# Fitting an antibody Fv to an anti-sigma factor antagonist

The surface covered by this antibody Fv was a patch of helices and adjoining loops on an anti-sigma factor antagonist from Mycobacteriales. All structures and binding outcomes here came from computer prediction, and none was measured.

Target sequence: MGLIVDLTDVSFLASVGMSVLIEASRRVADVSQFAVVADGPATGRPLTMMGLGETFAIYTDLDAAAAALSGE

Starting Fv: VH: QVQLVQSGGGVVQPRRSLRLSCAASGFTFSDYAMHWVRQAPGKGLEWVAVILLDGGIEYYADSVKGRFTVSRDNSKNTLYLQMNSLRAEDTSVYYCARRRKNVLDDDDDGVILDTWGQGTLVTVSS VL: QPVLTQPPSASGSPGQRVTISCSGSSSNIGGYVVNWYQQLPGTAPKLLIYSNNKRPSGVPDRFSGSKSGTSASLAISGLQSEDEAVYYCAALDFSGGGEFVFGGGTKLTVL

A model of the two together, with the target as the first chain:
């Protein structure tokens, strides 16, 4: 059971967007796994450069995130 | 007390190599991302590189990509900067800096360099 | 052209208030927090303001920061001679694939 936030079609991720992701991760922490899919230079790279991979899992494609959350 | 002590600077010829070291103490080194920042004589600060704690992920400024490599040895609490193919414009004081941890319940989601080393001068001259 | 633009100099007399501006774009200040660093003559930089307007422990409350749109400002009230330093704003910038950038620095002279 897990929540995946897929940012593949998002072109730009600002600090307010990151705060939303952190809040979503916090809200589900007791009951669900949480992952983000982001591969763009203005989405995935800001997330990893700011160290948010330590806060929630970040994957580059949806199939990888789905497999990880399902235990496959 | 949190401390970063730098070494390894000096005078080198163009196209040669040099390795800088930054020894950490007073904190759990492996828990922190680490940065390099440089300052050419009489000039401002220029970010050089970052190395993250998770698997050695690294990012570089465009001005040094392909020539510089940041690395860390967590067993020795030491950060390194390998500088290859040095150019005159690489002449600078090089600082190591520790990035403050992000916390989930805080809006500290930026790159915050909360502790700096004393700086080491690298001079590239023919 | 620096990515983050600061005036090269500023000045004030003891006891006065001075502000230092930092102008950026939507790819940096518009999207990310701003930090400020103080560099006293002959020393390493020191964190002065983080996350736009927060002070680390040990920084007096006469230092304050703010951000509006794509610009940031550092204010120093009750100016003292030990405030003579170079001040740098800094932010993440991803217009070129993700870098951390500093402004050009503002040299503050206390008259």
């Amino acid at each position: 059971m897990g929540l995946i936030v897929d940012l593949t079609d998002v072109s730009f991720l600002a600090s307010v967007g990151m705060s939303v992701l952190i809040e979503a991760s916090r809200r589900v922490a007791d009951v669900s796994q949480f992952a983000v899919v982001a591969d763009g230079p203005a989405t995935g790279r800001p997330l990893t450069m700011m160290g948010l991979g330590e806060t929630f899992a970040i994957y580059t494609d949806l199939d990888a995130a789905a497999a990880a959350l399902s235990g496959e | 007390q949190v401390q970063l002590v730098q070494s390894g600077g000096g005078v080198v010829q163009p196209r040669r190599s040099l390795r800088l070291s930054c020894a950490a103490s007073g904190f759990t080194f492996s828990d922190y991302a680490m940065h390099w920042v440089r300052q050419a004589p009489g000039k401002g600060l220029e970010w050089v590189a970052v190395i993250l704690l998770d698997g050695g992920i690294e990012y570089y400024a465009d001005s040094v990509k392909g020539r510089f490599t940041v690395s860390r040895d967590n067993s020795k609490n030491t950060l390194y900067l390998q500088m290859n193919s040095l150019r005159a414009e690489d002449t600078s004081v090089y600082y190591c800096a520790r990035r403050r941890k992000n916390v989930l319940d805080d809006d500290d989601d930026g790159v915050i360099l909360d502790t700096w080393g004393q700086g080491t001068l690298v001079t590239v001259s023919s | 052209q620096p990515v983050l633009t600061q005036p090269p100099s500023a000045s004030g007399s003891p006891g006065q208030r001075v502000t230092i501006s930092c102008s950026g774009s939507s790819s940096n200040i518009g999207g990310y927090v701003v930090n400020w660093y103080q560099q006293l003559p002959g020393t390493a930089p020191k964190l002065l303001i983080y996350s736009n307007n927060k002070r680390p422990s040990g920084v007096p409350d006469r230092f304050s920061g703010s951000k509006s749109g794509t610009s940031a400002s550092l204010a120093i009230s009750g100016l003292q001679s030990e405030d003579e330093a170079v001040y740098y704003c800094a932010a993440l910038d991803f217009s070129g694939g993700g870098e951390f950038v500093f402004g050009g620095g503002t040299k503050l002279t206390v008259l």

Numbering runs sequentially along each chain, with no antibody scheme applied. Binder residues are marked heavy-chain or light-chain.

## 1. Heavy-chain Y59W and R99Y, light-chain S26V

These swaps fell in CDR-H2, CDR-H3 and CDR-L1, respectively. The starting Fv had no reliable placement on the target, so the old residues had no assignable contacts. The trio weakened predicted affinity and was dropped. The variant could not be placed either, leaving no structural explanation.

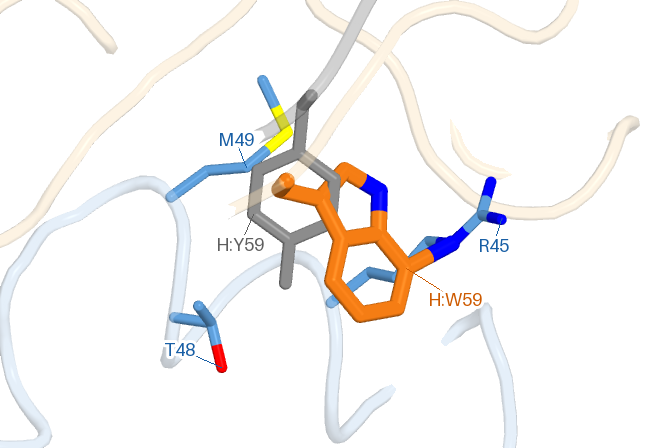
Heavy-chain Y59W, with the old side chain gray, the new one orange, and target R45, T48 and M49 blue. Here and below, any dashes link polar atoms that lie close in one sampled model; some don't hold up in repeat predictions, and the text doesn't count them.

## 2. Light-chain L92F

This CDR-L3 leucine likewise had no known partners. When binding was modelled, the swap helped greatly, and the variant became the working design.

The Fv now settled into a definite pose, with the phenylalanine against target R45, P46, M49 and M50. Aromatic rings pack well against proline and methionine, and this one probably filled a space that leucine could not span.

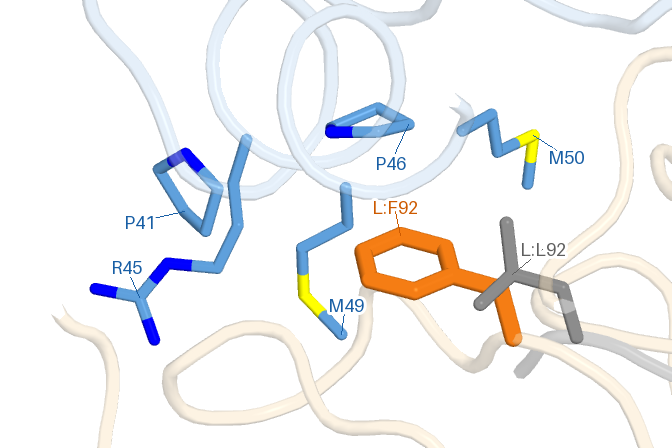
Light-chain L92F with target P41, R45, P46, M49 and M50.

## 3. Heavy-chain N102S, light-chain G31D and F100Y

Heavy-chain N102 hydrogen-bonded to the backbone of target M50 and G51. Light-chain G31 bonded through its backbone to target S15, and light-chain F100 grazed target M49. Against the working design, predicted binding was judged far worse, and the swaps were discarded.

No dependable pose remained. Replacing the glycine may have distorted its backbone bonds, but any of the three could have been responsible.

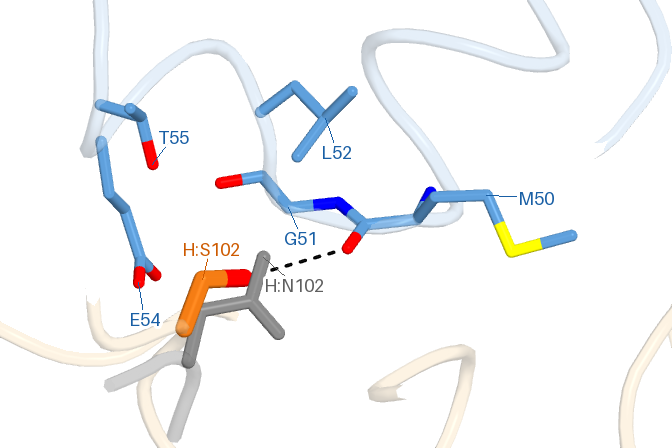
Heavy-chain N102S with target M50, G51 and E54.

## 4. Heavy-chain D107W

This CDR-H3 aspartate had no lasting contact with the target. With tryptophan there, computed binding strength stayed about level, so the aspartate remained.

The new ring lay against target M18, I22 and L52, while heavy-chain N102 lost its packing on target G51. The gain may have been offset by disturbance elsewhere in the loop.

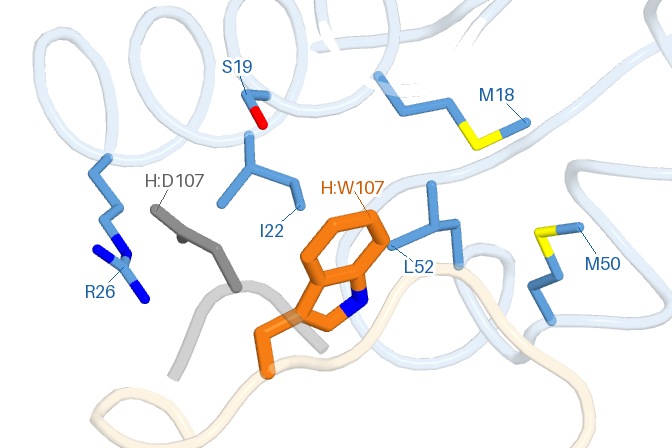
Heavy-chain D107W with target M18, I22 and L52.

## 5. Light-chain F92T

Threonine replaced the ring resting on target R45, P46, M49 and M50. This sharply weakened predicted affinity, and phenylalanine was retained.

The Fv again lacked a trustworthy placement. With both leucine and the small, polar threonine faring poorly, the ring appeared to be an anchor for the whole interface.

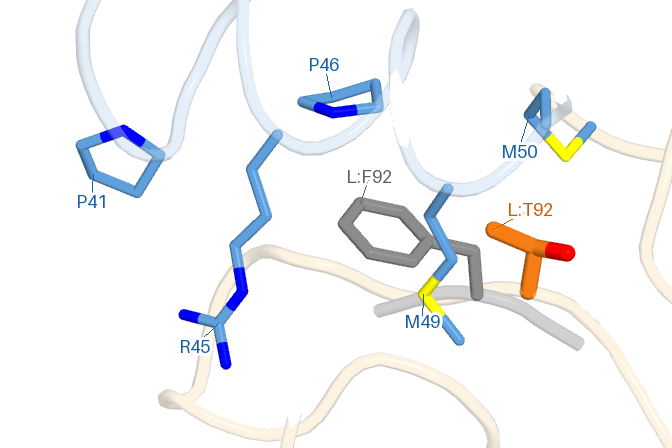
Light-chain F92T with target R45, P46, M49 and M50.

## 6. Heavy-chain D107G and D109L

Of these CDR-H3 aspartates, the first had no stable partner and the second hydrogen-bonded to target S15. The pair of swaps helped modelled binding, and both entered the working design.

The leucine packed against target M18 and I22, while the glycine made no persistent contact and heavy-chain N102 let go of target G51. Covering hydrophobic helix surface plausibly outweighed the lost hydrogen bonds, though this design alone could not separate the swaps.

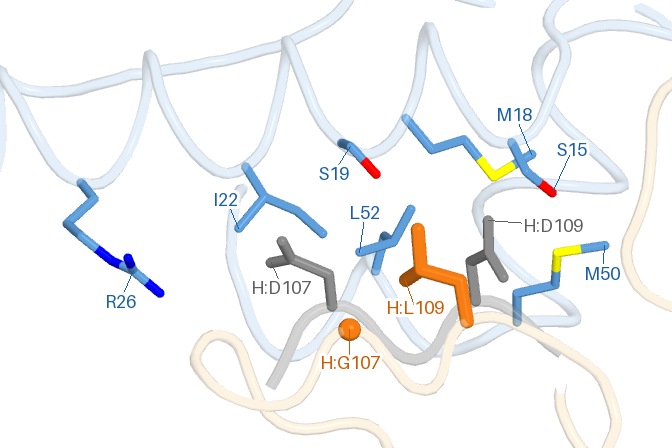
Heavy-chain D107G and D109L with target S15, M18, S19 and I22.

## 7. Heavy-chain L109D

The leucine on target M18 and I22 went back to aspartate, with heavy-chain G107 left in place. Predicted binding came out worse than for the working design, so leucine stayed.

The aspartate found no regular partner, and some packing on target M49 and R45 disappeared, although hydrogen bonds formed elsewhere. This isolated the leucine's contribution: a nonpolar side chain presumably suited that patch better than a charge.

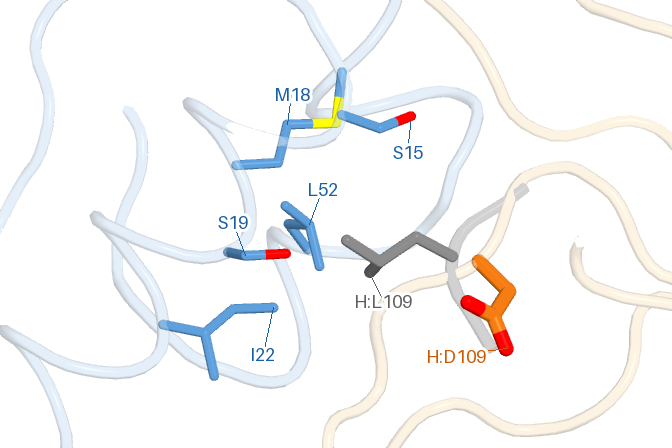
Heavy-chain L109D with target M18 and I22.

## 8. Light-chain F94W

This CDR-L3 phenylalanine sat against target F12 and A42. Expected binding strength held about steady with tryptophan, and the swap was not adopted. The larger ring touched the same residues, suggesting that either aromatic could do the job.

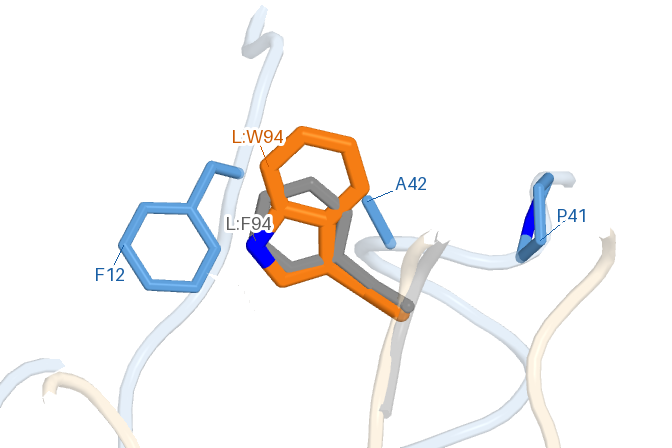
Light-chain F94W with target F12, P41 and A42.

## 9. Heavy-chain R99S and L109G, light-chain G96R

Heavy-chain R99 formed a salt bridge with target E54 and bonded to the backbone of target M49. Heavy-chain L109 covered target M18 and I22, and light-chain G96 brushed target P41. The combination lowered predicted affinity and was set aside.

Neither the serine nor the new arginine held a contact, and the new glycine only skimmed target S15 and M50. Losing both the salt bridge and the leucine's packing was the likely cost.

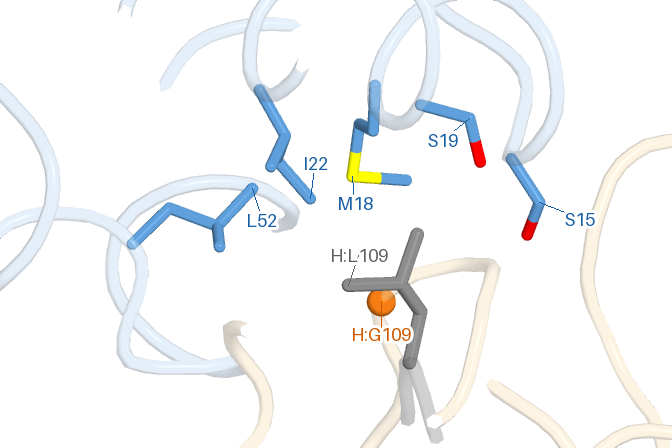
Heavy-chain L109G with target S15, M18 and I22.

## 10. Heavy-chain N102F and L104T, light-chain F94W

Heavy-chain N102 bonded to the backbone of target M50, while heavy-chain L104 touched target I22 and T55 and made a backbone bond to target R26. Light-chain F94 lay on target F12 and A42. Together the swaps helped computed binding, and all were carried forward.

The tryptophan added target P41, but neither new heavy-chain residue kept a contact. Instead, heavy-chain K101 gained a salt bridge to target E54 and a bond to the backbone of target G51, and the heavy-chain G107 backbone bonded to target S19. Some contacts with target M49 were lost. Since the tryptophan alone had been neutral, a rearranged CDR-H3 may have contributed.

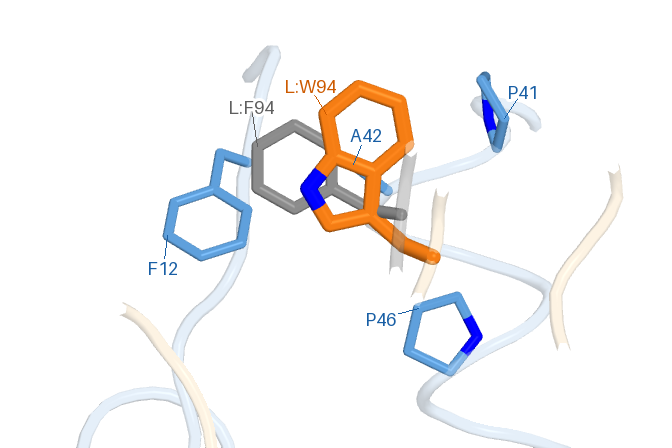
Light-chain F94W with target F12, P41, A42 and P46.

## 11. Heavy-chain L53F and G107V

The CDR-H2 leucine leaned on target E54, and the glycine's backbone bonded to target S19. Compared with the working design, the variant was predicted to bind far worse and was rejected.

The phenylalanine still met target E54, but the valine only grazed target S19, without the hydrogen bond. Heavy-chain K101 also lost its salt bridge. A branched residue may have strained the loop, although the bulkier CDR-H2 ring could not be ruled out.

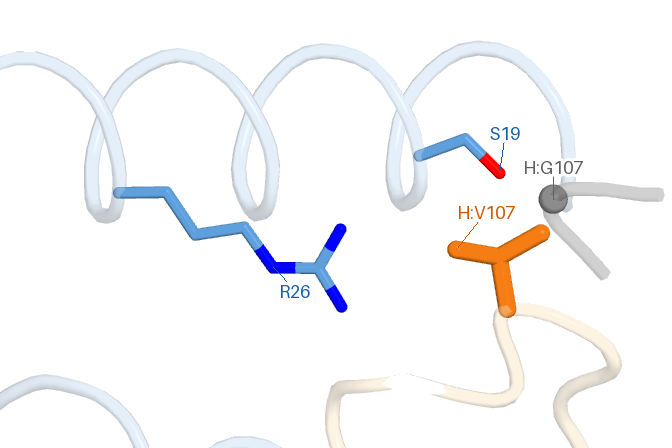
Heavy-chain G107V with target S19 and R26, the old binder laid onto the new pose.

## 12. Light-chain F100W

This CDR-L3 phenylalanine by now packed against target M49. With tryptophan, predicted binding strength grew, and the swap joined the working design.

The ring stayed on target M49. Heavy-chain R99 gained a bond to the backbone of target M50, and heavy-chain V103 reached target S19 and I22, while heavy-chain K101 and L109 gave up some contacts. The larger ring perhaps seated the neighbouring CDR-H3 more favorably.

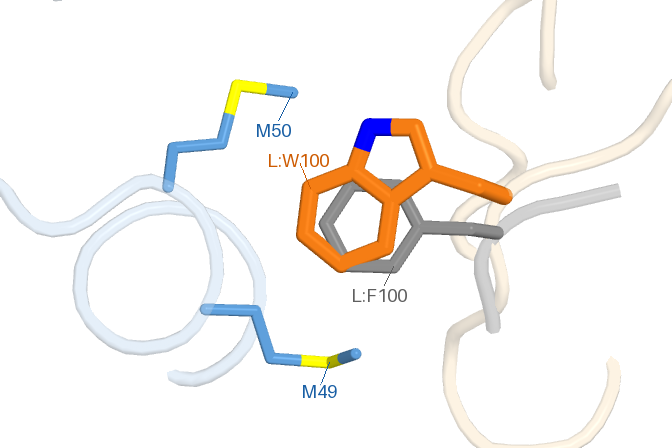
Light-chain F100W with target M49 and M50.

## 13. Heavy-chain L53V, light-chain G97L

The leucine touched target E54, and the CDR-L3 glycine bonded through its backbone to target R45. The swaps greatly weakened modelled affinity and were not kept.

Both local contacts survived, but heavy-chain R99 lost its bonds to target M50 and E54. That indirect loss may have outweighed contacts gained by heavy-chain K101 and L109, with neither swap identifiable as the cause.

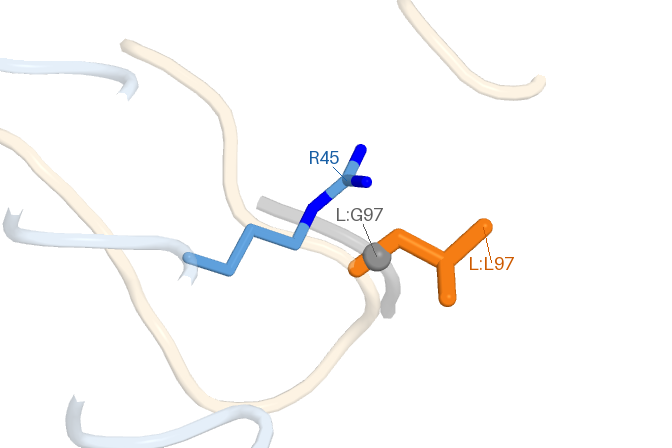
Light-chain G97L with target R45.

## 14. Heavy-chain G107A, light-chain Y32K and F92L

Heavy-chain G107 bonded to target S19. Light-chain Y32 covered target F12, P46 and M50, beside light-chain F92 on target P46, M49 and M50. The set badly hurt predicted binding and was abandoned.

The Fv could no longer be placed with confidence. Stripping both rings from target P46 and M50 was a likely reason, consistent with designs 2 and 5, though the alanine may have added to it.

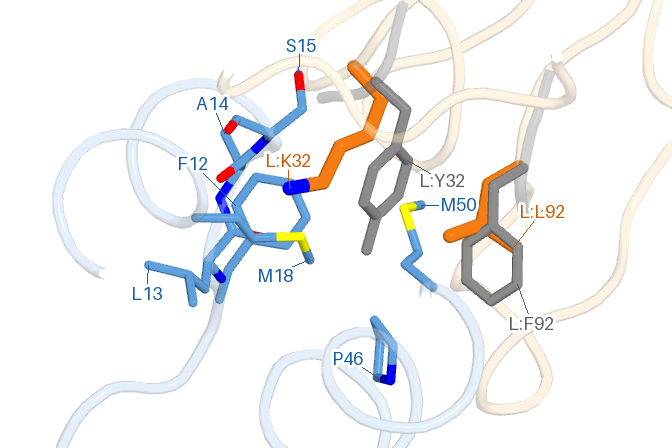
Light-chain Y32K and F92L with target F12, P46 and M50, the variant laid onto the earlier design's pose.

## 15. Heavy-chain G107S, light-chain S26R and G97N

Heavy-chain G107 and light-chain G97 made backbone bonds to target S19 and R45, respectively, and light-chain S26 lightly touched target F12. Computed binding was judged far worse, and the working design stood.

The light-chain contacts persisted, but the new serine lost target S19. Heavy-chain K101 came away from target G51 and E54, and heavy-chain W47 from target M49. Replacing the glycines may have reshaped the loops, but no swap was tested alone.

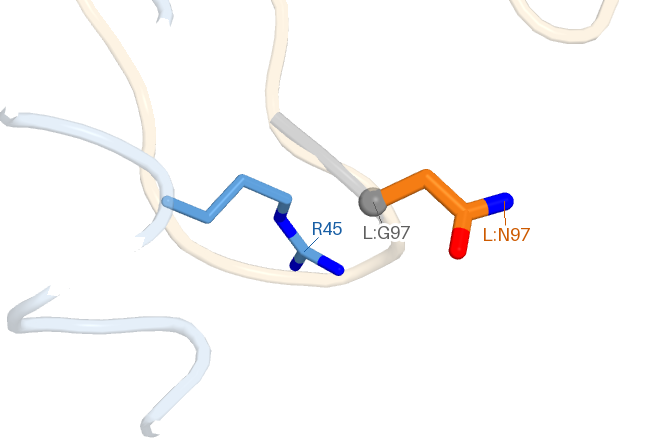
Light-chain G97N with target R45.

## What this target wants from a binder

Design 12 was the best overall, with a confident interface and far better predicted binding than the start. It carried heavy-chain N102F, L104T, D107G and D109L, plus light-chain L92F, F94W and F100W.

Final Fv: VH: QVQLVQSGGGVVQPRRSLRLSCAASGFTFSDYAMHWVRQAPGKGLEWVAVILLDGGIEYYADSVKGRFTVSRDNSKNTLYLQMNSLRAEDTSVYYCARRRKFVTDDGDLGVILDTWGQGTLVTVSS VL: QPVLTQPPSASGSPGQRVTISCSGSSSNIGGYVVNWYQQLPGTAPKLLIYSNNKRPSGVPDRFSGSKSGTSASLAISGLQSEDEAVYYCAAFDWSGGGEWVFGGGTKLTVL

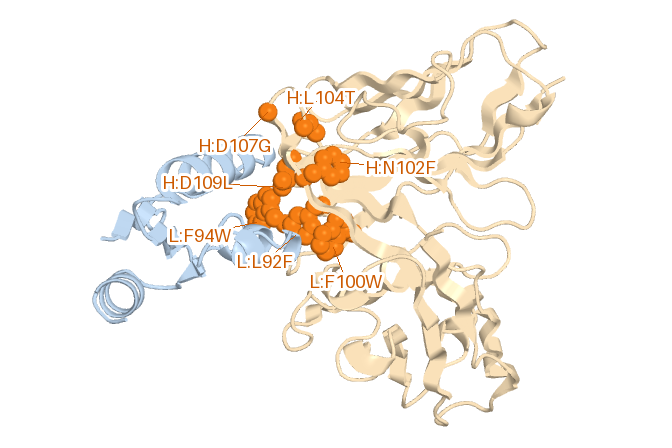
The final complex, with the target pale blue, the binder pale orange and side chains changed from the start as orange spheres.

Above all, the predictions favored aromatic rings over target F12, P46, M49 and M50. Light-chain F92 had the strongest support, with light-chain Y32 packed alongside. Tryptophan beat phenylalanine at light-chain 100, while either served at light-chain 94.

In the heavy chain, they favored leucine at 109 near target M18, and the best design placed positively charged R99 and K101 against target E54. Backbone bonds from heavy-chain G107 and light-chain G31 and G97 reached target S19, S15 and R45, respectively.

The predictions argued against leucine or threonine at light-chain 92 and aspartate at heavy-chain 109. They also suggested keeping those three glycines, although each was replaced only alongside other swaps.